# Fitting a nanobody to the polar and oily surfaces of an ABC transporter domain

This site on a bacterial ABC transporter domain-containing protein posed a mixed chemical problem. Methionines, leucines and aromatic rings offered oily surface to cover, while nearby charged and polar groups needed partners to replace any water that a binder displaced.

Target sequence: MPILHVANVSKSYGKHQILSNVNFSADTGQILGLIGPSGSGKTTLIKLIMGMEVPSTGTVEVLSKKVPNLELLQKIGYMAQSDALYQDLTGLENLSFFASMFLMNKNEQKDRIAYVTHIVQLENAIQKKVLTYSGGMKRRLSLAIALIQNPEILILDEPTVGIDPELRKSIWQELDRLKNDEQKTIVVTTHVMDEAEKCDELTMIREGKVITTGSPQALKEAYQVSNLEDVFLKAGGVSDAHQGPR

Starting nanobody sequence: QVQLQESGGGLVQPGSSLRLSCAASGFTFEEALMHWVRQAPGKGPEWVSIIDGDGTRTNYATSVKGRFSISRDNPSKTLYLQMNSLRPEDSAVYYCARLDIYEGSDFGIGMSFYRGQGTQVTVSS

Computed backbone of the complex, before any changes:
């Protein structure tokens, strides 16, 4: 059984259909890439997975439980946007606030804060106000927030955008450790194909529909191309070819 | 635009009850998970309670479980918190809140914790 299963899901807001018969799954201990342009339906899909909205049709299951389900909020970590961070508070105060949303005693909270601060290498800055943080430091704080309750499933949006190459490598090494050593399941959204190459499986979504799925290697072989950009173009271009030339 | 407006706070004695209300607009209220969060002076925010969209599932912080009850009325787009057996340590500004996922101002998709302006509850002997 997949740890995350989206079955025959459609979602409309009034008469505007955003998702159309989407099927999507992730296995335990896997990094799954969710690839698609802005407006493809990724935001809506994430809302459905998090149980923040309900699908118009179909079902979403997480950890073998139908969503929405309040127990799952303790099991899923998600990165905050930089504008969700309290700029006038310190990094420590931000971590404490987001940790308060979970059922941890004071000692557990203290231990988790220390751990996630170490993982994202913010020990020397954690006592400083977030308004003084660089974009990369804010991104690292957002990752720490996603990890604070020790989730089984991690949903990371563009986790290394705006981060220098050395820290980007370090972050991906930690994601690999979480996957391999702790059996975390990680869903990554990215526009960067070098990051997509690091995923175990990819789901490419366009205009509310899944256009292809598979490992990076399997997709490159299936479409007979050497890079993932060309996979995305060929998978989408097959749809355009059906209409013929003008 | 998303709007949340809390009301019903006040100054009460220990052991009293209060019912907080939150009027919501600008989103599909009946589909949204809703929260209560509180913040005492000089302390960080504290999560209090959650309720799902149809109101059938709830959860509470251990500090308030058994004393507080969250509910909602979807036709009127109103969230409630019934607070019983109030204690001095319950004194705080209480916010209703929605956790949302949206395309943010910096990069891609992220979560945001939106709340109203809050209502003051003071429990004093």
């Amino acid at each position: 059984m997949p740890i995350l299963h989206v079955a025959n899901v459609s979602k409309s807001y009034g008469k505007h259909q955003i998702l159309s018969n989407v099927n999507f799954s992730a296995d335990t201990g896997q990094i799954l890439g969710l690839i698609g342009p802005s407006g493809s339906g990724k935001t809506t899909l994430i809302k459905l997975i998090m149980g923040m909205e309900v699908p118009s049709t179909g079902t979403v299951e997480v950890l073998s439980k139908k969503v929405p389900n309040l127990e799952l909020l303790q099991k899923i970590g998600y990165m905050a946007q930089s504008d969700a961070l309290y700029q006038d508070l310190t990094g420590l105060e931000n971590l404490s606030f987001f940790a308060s949303m979970f059922l941890m005693n004071k000692n557990e909270q203290k231990d988790r804060i220390a751990y996630v601060t170490h993982i994202v290498q913010l020990e020397n800055a954690i006592q400083k106000k977030v308004l003084t943080y660089s974009g990369g430091m804010k991104r690292r704080l957002s990752l720490a927030i996603a990890l604070i309750q020790n989730p089984e499933i991690l949903i990371l949006d563009e986790p290394t955008v705006g981060i220098d190459p050395e820290l980007r490598k370090s972050i991906w090494q930690e994601l690999d450790r979480l996957k391999n050593d702790e059996q975390k399941t990680i869903v990554v959204t990215t526009h960067v194909m070098d990051e997509a190459e690091k995923c175990d499986e990819l789901t490419m979504i366009r205009e509310g529909k899944v256009i292809t799925t598979g490992s990076p290697q399997a997709l490159k072989e299936a479409y007979q191309v050497s890079n993932l950009e060309d996979v995305f173009l060929k998978a989408g271009g097959v749809s355009d070819a059906h209409q013929g030339p003008r | 635009q998303v709007q949340l407006q809390e009301s019903g706070g006040g100054l009460v004695q220990p052991g009293s009850s209060l019912r907080l209300s939150c009027a919501a607009s600008g989103f599909t209220f009946e589909e949204a998970l809703m929260h209560w969060v509180r913040q005492a002076p000089g302390k960080g925010p504290e999560w209090v309670s959650i309720i799902d969209g149809d109101g059938t599932r709830t959860n509470y912080a251990t500090s308030v479980k058994g004393r507080f009850s969250i509910s909602r009325d979807n036709p009127s787009k109103t969230l409630y918190l019934q607070m019983n057996s109030l204690r001095p340590e319950d004194s705080a500004v209480y916010y209703c809140a929605r956790l949302d996922i949206y395309e943010g101002s910096d990069f891609g998709i992220g979560m945001s914790f939106y709340r109203g302006q809050g209502t003051q509850v003071t429990v004093s002997s």

Nothing was measured at the bench: all structures and effects on binding were computed. Residues are numbered sequentially along each chain, not by an antibody scheme.

## Round 1: I101Q/G110F

With I101Q/G110F, predicted binding suffered relative to the starting design. In the binder's CDR3 loop, I101 had nestled among target I46, K47, M52 and Y78, while G110 grazed target Y78 and Q81.

The variant could not be placed reliably, so its contacts were unknown. A polar amide in oily surroundings or a bulky ring replacing glycine could each have been responsible. The starting design remained the current lead.

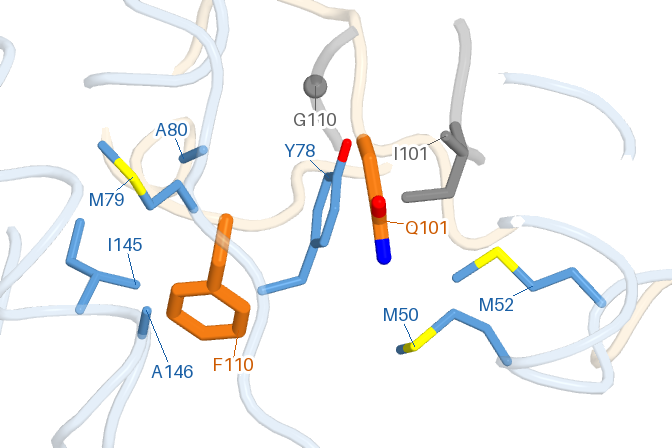
I101Q/G110F is overlaid on the earlier pose near target M50, M52, Y78 and I145, with old side chains gray, new ones orange and target residues blue. Only one of the repeated predictions is pictured each time, with dashes for its possible hydrogen bonds; the discussion ignores those that don't recur across predictions.

## Round 2: R57L/G108N

R57L/G108N appeared to have little effect on predicted binding. In CDR2, leucine rested against target L70 as arginine had. In CDR3, N108 lay against target Q81 in place of glycine's backbone hydrogen bond, and binder I101 lost touch with target I46. These changes may have roughly balanced, and neither mutation was kept.

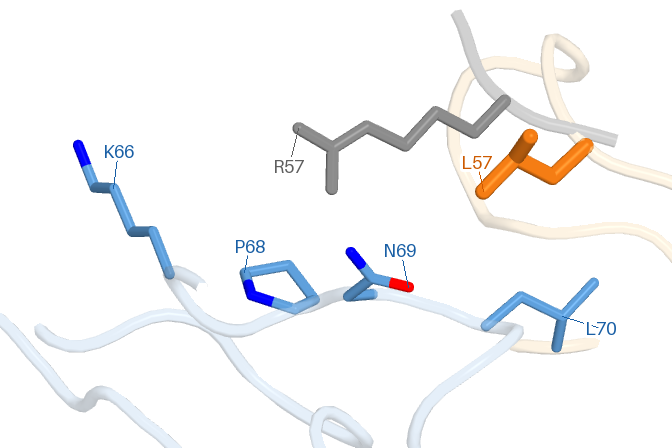
R57L is shown beside target K66, P68, N69 and L70.

## Round 3: Y102H/G108R

In the modelled complex, the Y102H/G108R variant bound about as favorably as the current lead. Binder Y102 had hydrogen-bonded to target D83, whereas histidine found no lasting partner. R108 exchanged the backbone bond for contact with target Q81 and S82. Either the lost bonds mattered little or new contacts compensated. The current lead stayed unchanged.

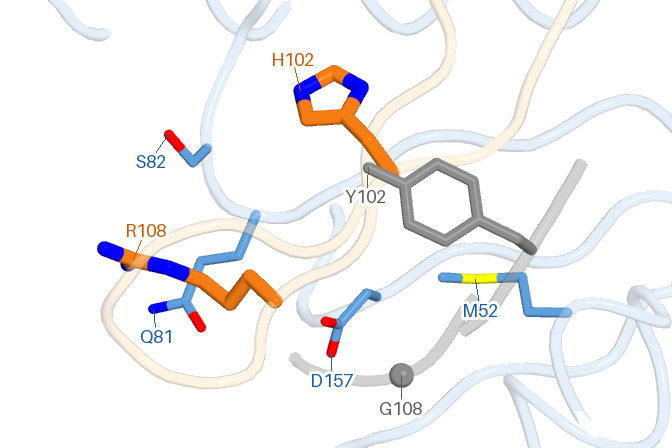
Y102H/G108R is shown near target Q81, S82 and D157, with the old binder overlaid on the new pose.

## Round 4: L33F/L99Y

L33F/L99Y seemed to help predicted binding. In CDR1, L33 had touched target M52 and L73, while phenylalanine reached G51, P68 and L73. In CDR3, position 99 moved from target M52 to F98 and M101.

The larger rings plausibly covered this oily surface better, although neither was tested alone. Both were carried forward in the current lead.

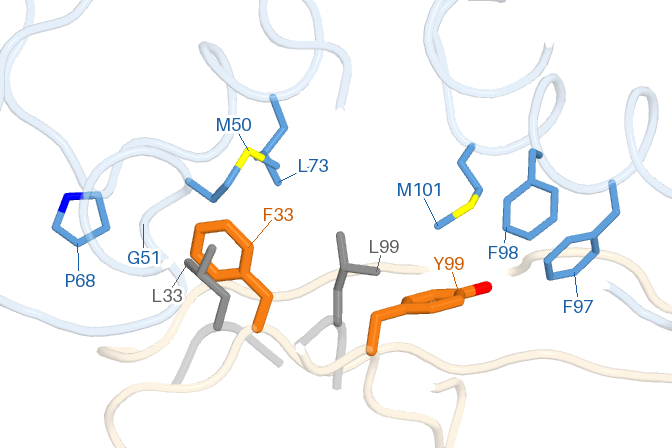
L33F/L99Y is shown among target G51, P68, L73, F98 and M101.

## Round 5: E103N

Carrying E103N, the binder was predicted to attach far less firmly. This CDR3 glutamate had hydrogen-bonded to target S38, but asparagine only brushed Y78, A80 and S82. The binder shifted, and target K47 lost both its salt bridge to binder D100 and its hydrogen bond to the I101 backbone.

This single mutation suggested that glutamate's reach, charge or both held the loop in place. It was discarded.

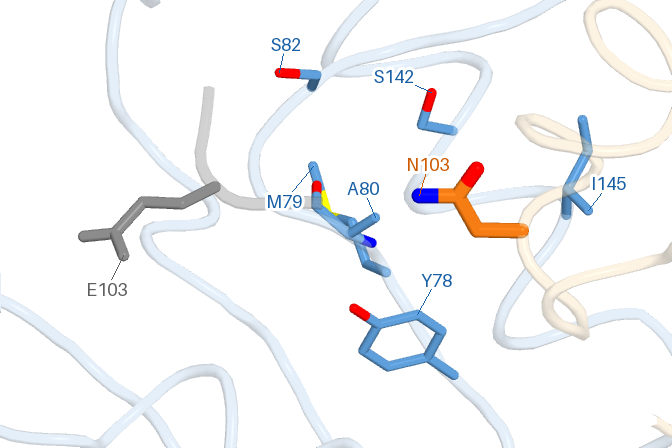
E103N is shown near target Y78, A80 and S82, with the old binder overlaid on the new pose.

## Round 6: N59S/Y102S

With N59S/Y102S, computed binding suffered. Position 59 in CDR2 made only glancing contact before and after. S102 lacked tyrosine's hydrogen bond to target D83, and neighboring binder E103 lost its bond to target S38.

Because losing the D83 bond had been tolerated in round 3, disturbance of E103 seemed the likelier cause. Neither mutation was kept.

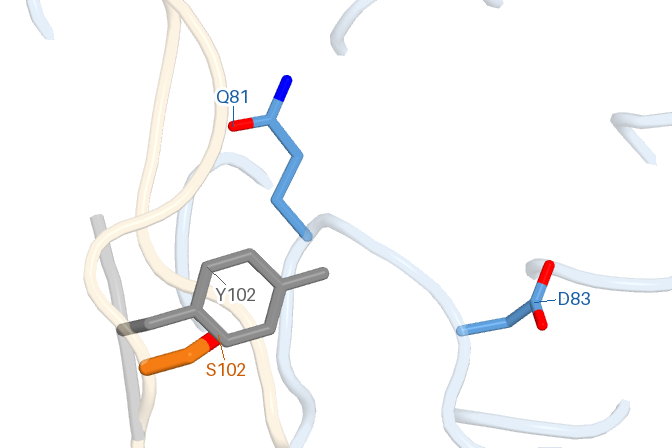
Y102S is shown beside target Q81 and D83.

## Round 7: R57H/N59D

R57H/N59D appeared to impair predicted binding. In the current lead, R57 touched target L70 and formed a salt bridge with E71. Histidine kept only the L70 contact, while binder D59 and W47 settled against target L103. With gains alongside the loss, the contacts offered no clear explanation. The pair was dropped.

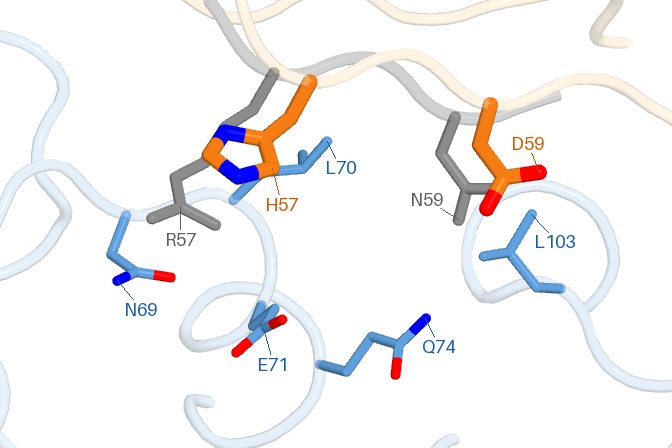
R57H/N59D is shown near target L70, E71 and L103.

## Round 8: R57D/T58S

In the modelled complex, the R57D/T58S variant bound more favorably than the current lead, and replaced it. D57 stayed against target L70 without the E71 salt bridge, and position 58 still only skimmed L70. Binder E31 gained a hydrogen bond to the backbone of target V54.

That bond had also appeared in round 7, so the contacts did not explain the gain. The salt bridge, at least, seemed dispensable.

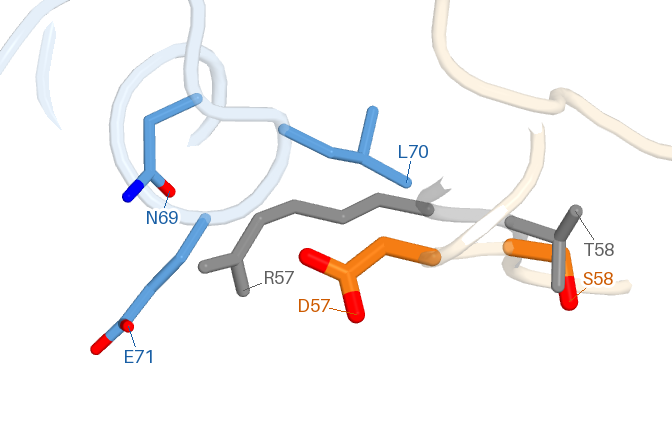
R57D/T58S is shown beside target N69, L70 and E71.

## Round 9: F33L/E103M

F33L/E103M seemed to hurt predicted binding. F33 had covered target G51, L70 and L73, but leucine reached only L73. E103 had hydrogen-bonded to target S38, T43 and the G39 backbone, all of which methionine merely grazed.

Methionine offered length without a carboxylate to accept those bonds, though the smaller residue at 33 may have shared the blame. Both mutations were set aside.

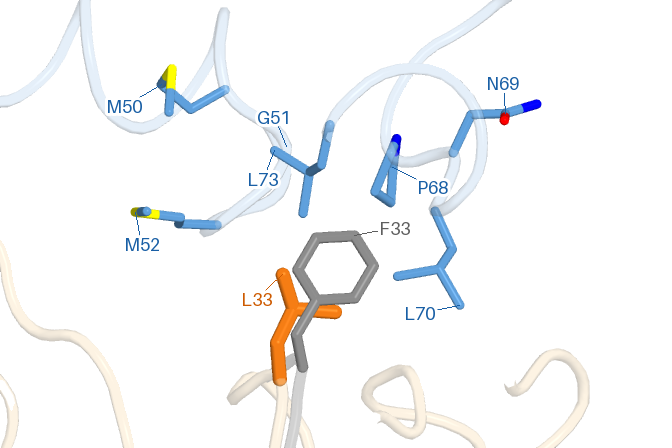
F33L is shown among target G51, M52, L70 and L73.

## Round 10: F107N

Carrying F107N, the binder was expected to attach about as firmly as the current lead. The CDR3 ring had leaned on target H191, whereas asparagine lay against target S38. An aromatic side chain therefore seemed optional here, and the mutation was not adopted.

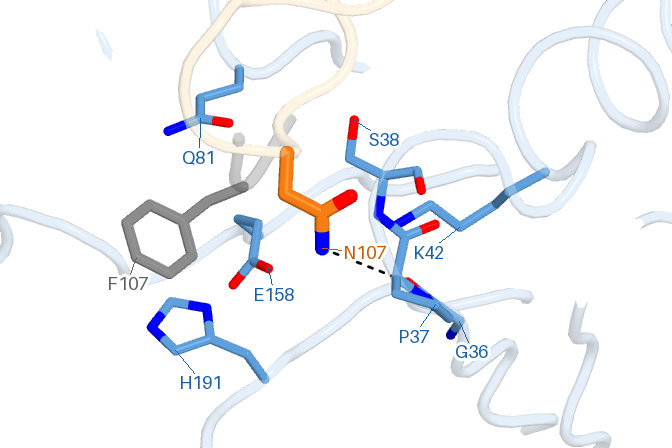
F107N is shown near target S38, Q81, E158 and H191.

## Round 11: D57L/S105D

With D57L/S105D, predicted binding suffered. Position 57 still touched target L70, and position 105 in CDR3 still only brushed target Q81. Binder F33 lost its contact with target G51, but little at the mutated sites accounted for the decline. The current lead stood.

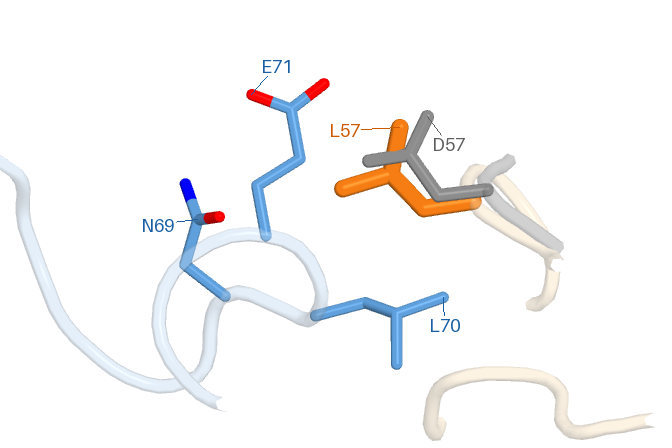
D57L is shown beside target N69, L70 and E71.

## Round 12: I109M

I109M appeared to improve predicted binding. In CDR3, isoleucine had pressed against target K42, T43 and D157, and methionine exchanged K42 for I46. The backbone kept its hydrogen bonds to target Q81 and D157 and added one to the S82 backbone.

The flexible, unbranched side chain may have let the loop seat more closely. M109 joined the current lead.

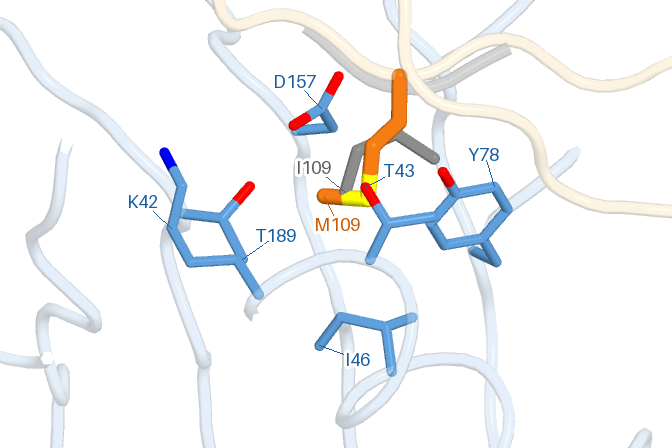
I109M is shown among target K42, T43, I46 and D157.

## Round 13: D57Y/Y99N

In the modelled complex, the D57Y/Y99N variant bound far less favorably than the current lead. Y57 still met target L70, but N99 lost tyrosine's hold on target F98 and M101. The binder shifted, and its E31 parted from target K11 and V54.

Removing the ring at 99 was a plausible cause, although added bulk at 57 could have contributed. Neither mutation was retained.

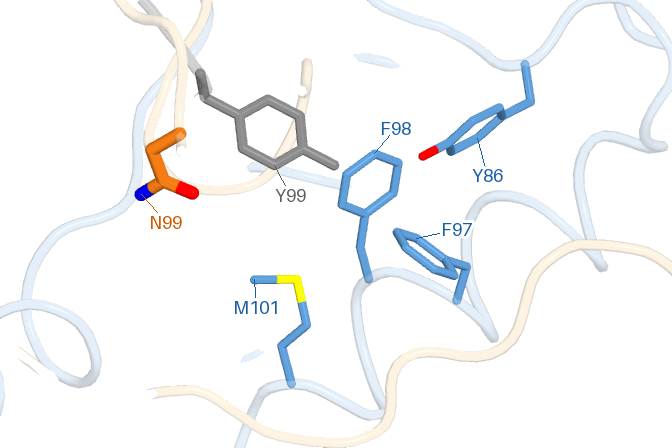
Y99N is shown near target Y86, F97, F98 and M101.

## Round 14: F33M/E103N

F33M/E103N seemed to hurt predicted binding severely. M33 kept target L70 and L73 but lost G51. N103 hydrogen-bonded to target T43 instead of S38 and the G39 backbone.

E103N alone had caused a large predicted loss in round 5, so it probably explained much of this one. The pair was discarded.

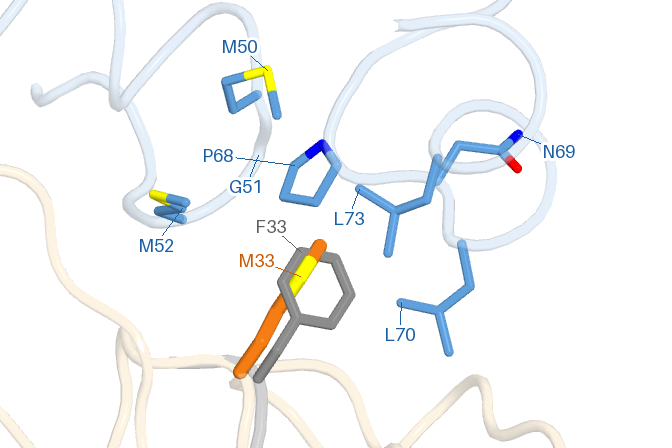
F33M is shown among target G51, M52, L70 and L73.

## Round 15: Y102P/M109I

Carrying Y102P/M109I, the binder was predicted to attach less firmly. Y102 by now only skimmed target T43 and S82, and proline made no lasting contact. I109 lost methionine's close fit and backbone bonds, while binder E103 let go of target S38 and G39.

Undoing I109M probably cost something, and proline's rigid backbone may have distorted the loop further. Neither mutation was kept.

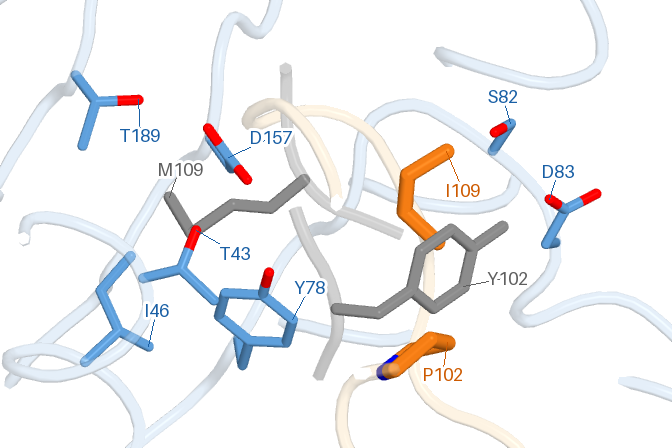
Y102P/M109I is shown near target T43, I46, S82 and D157.

## What this target wants from a binder

The best design came from round 12 and carried L33F/R57D/T58S/L99Y/I109M. Its predicted binding was far better than that of the start, and its interface was modelled with confidence.

Final sequence: QVQLQESGGGLVQPGSSLRLSCAASGFTFEEAFMHWVRQAPGKGPEWVSIIDGDGTDSNYATSVKGRFSISRDNPSKTLYLQMNSLRPEDSAVYYCARYDIYEGSDFGMGMSFYRGQGTQVTVSS

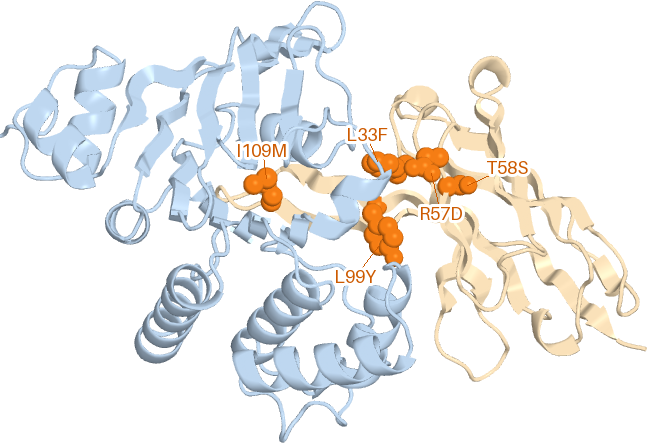
The whole final complex is shown with the target pale blue, the binder pale orange and side chains that differ from the start as orange spheres.

On the polar side, the predictions favored glutamate at binder position 103, bonding to target S38 and G39, and flexible methionine at 109, with its backbone bonded to target Q81, S82 and D157. On the oily side, they favored the aromatic pair F33 and Y99, facing the target surfaces around L73 and F98, together with hydrophobic I101. Binder E31 and D100 supplied salt bridges to target K11 and K47, and framework V37, P45 and W47 covered target F97, though none of these five was varied.

The predictions also favored D57 with S58, for unclear reasons, and tolerated the changes tried at 107 and 108. They argued most directly against asparagine at 103. Paired mutations further suggested avoiding a small polar residue at 99, glutamine at 101 combined with bulk at 110, and serine or proline at 102.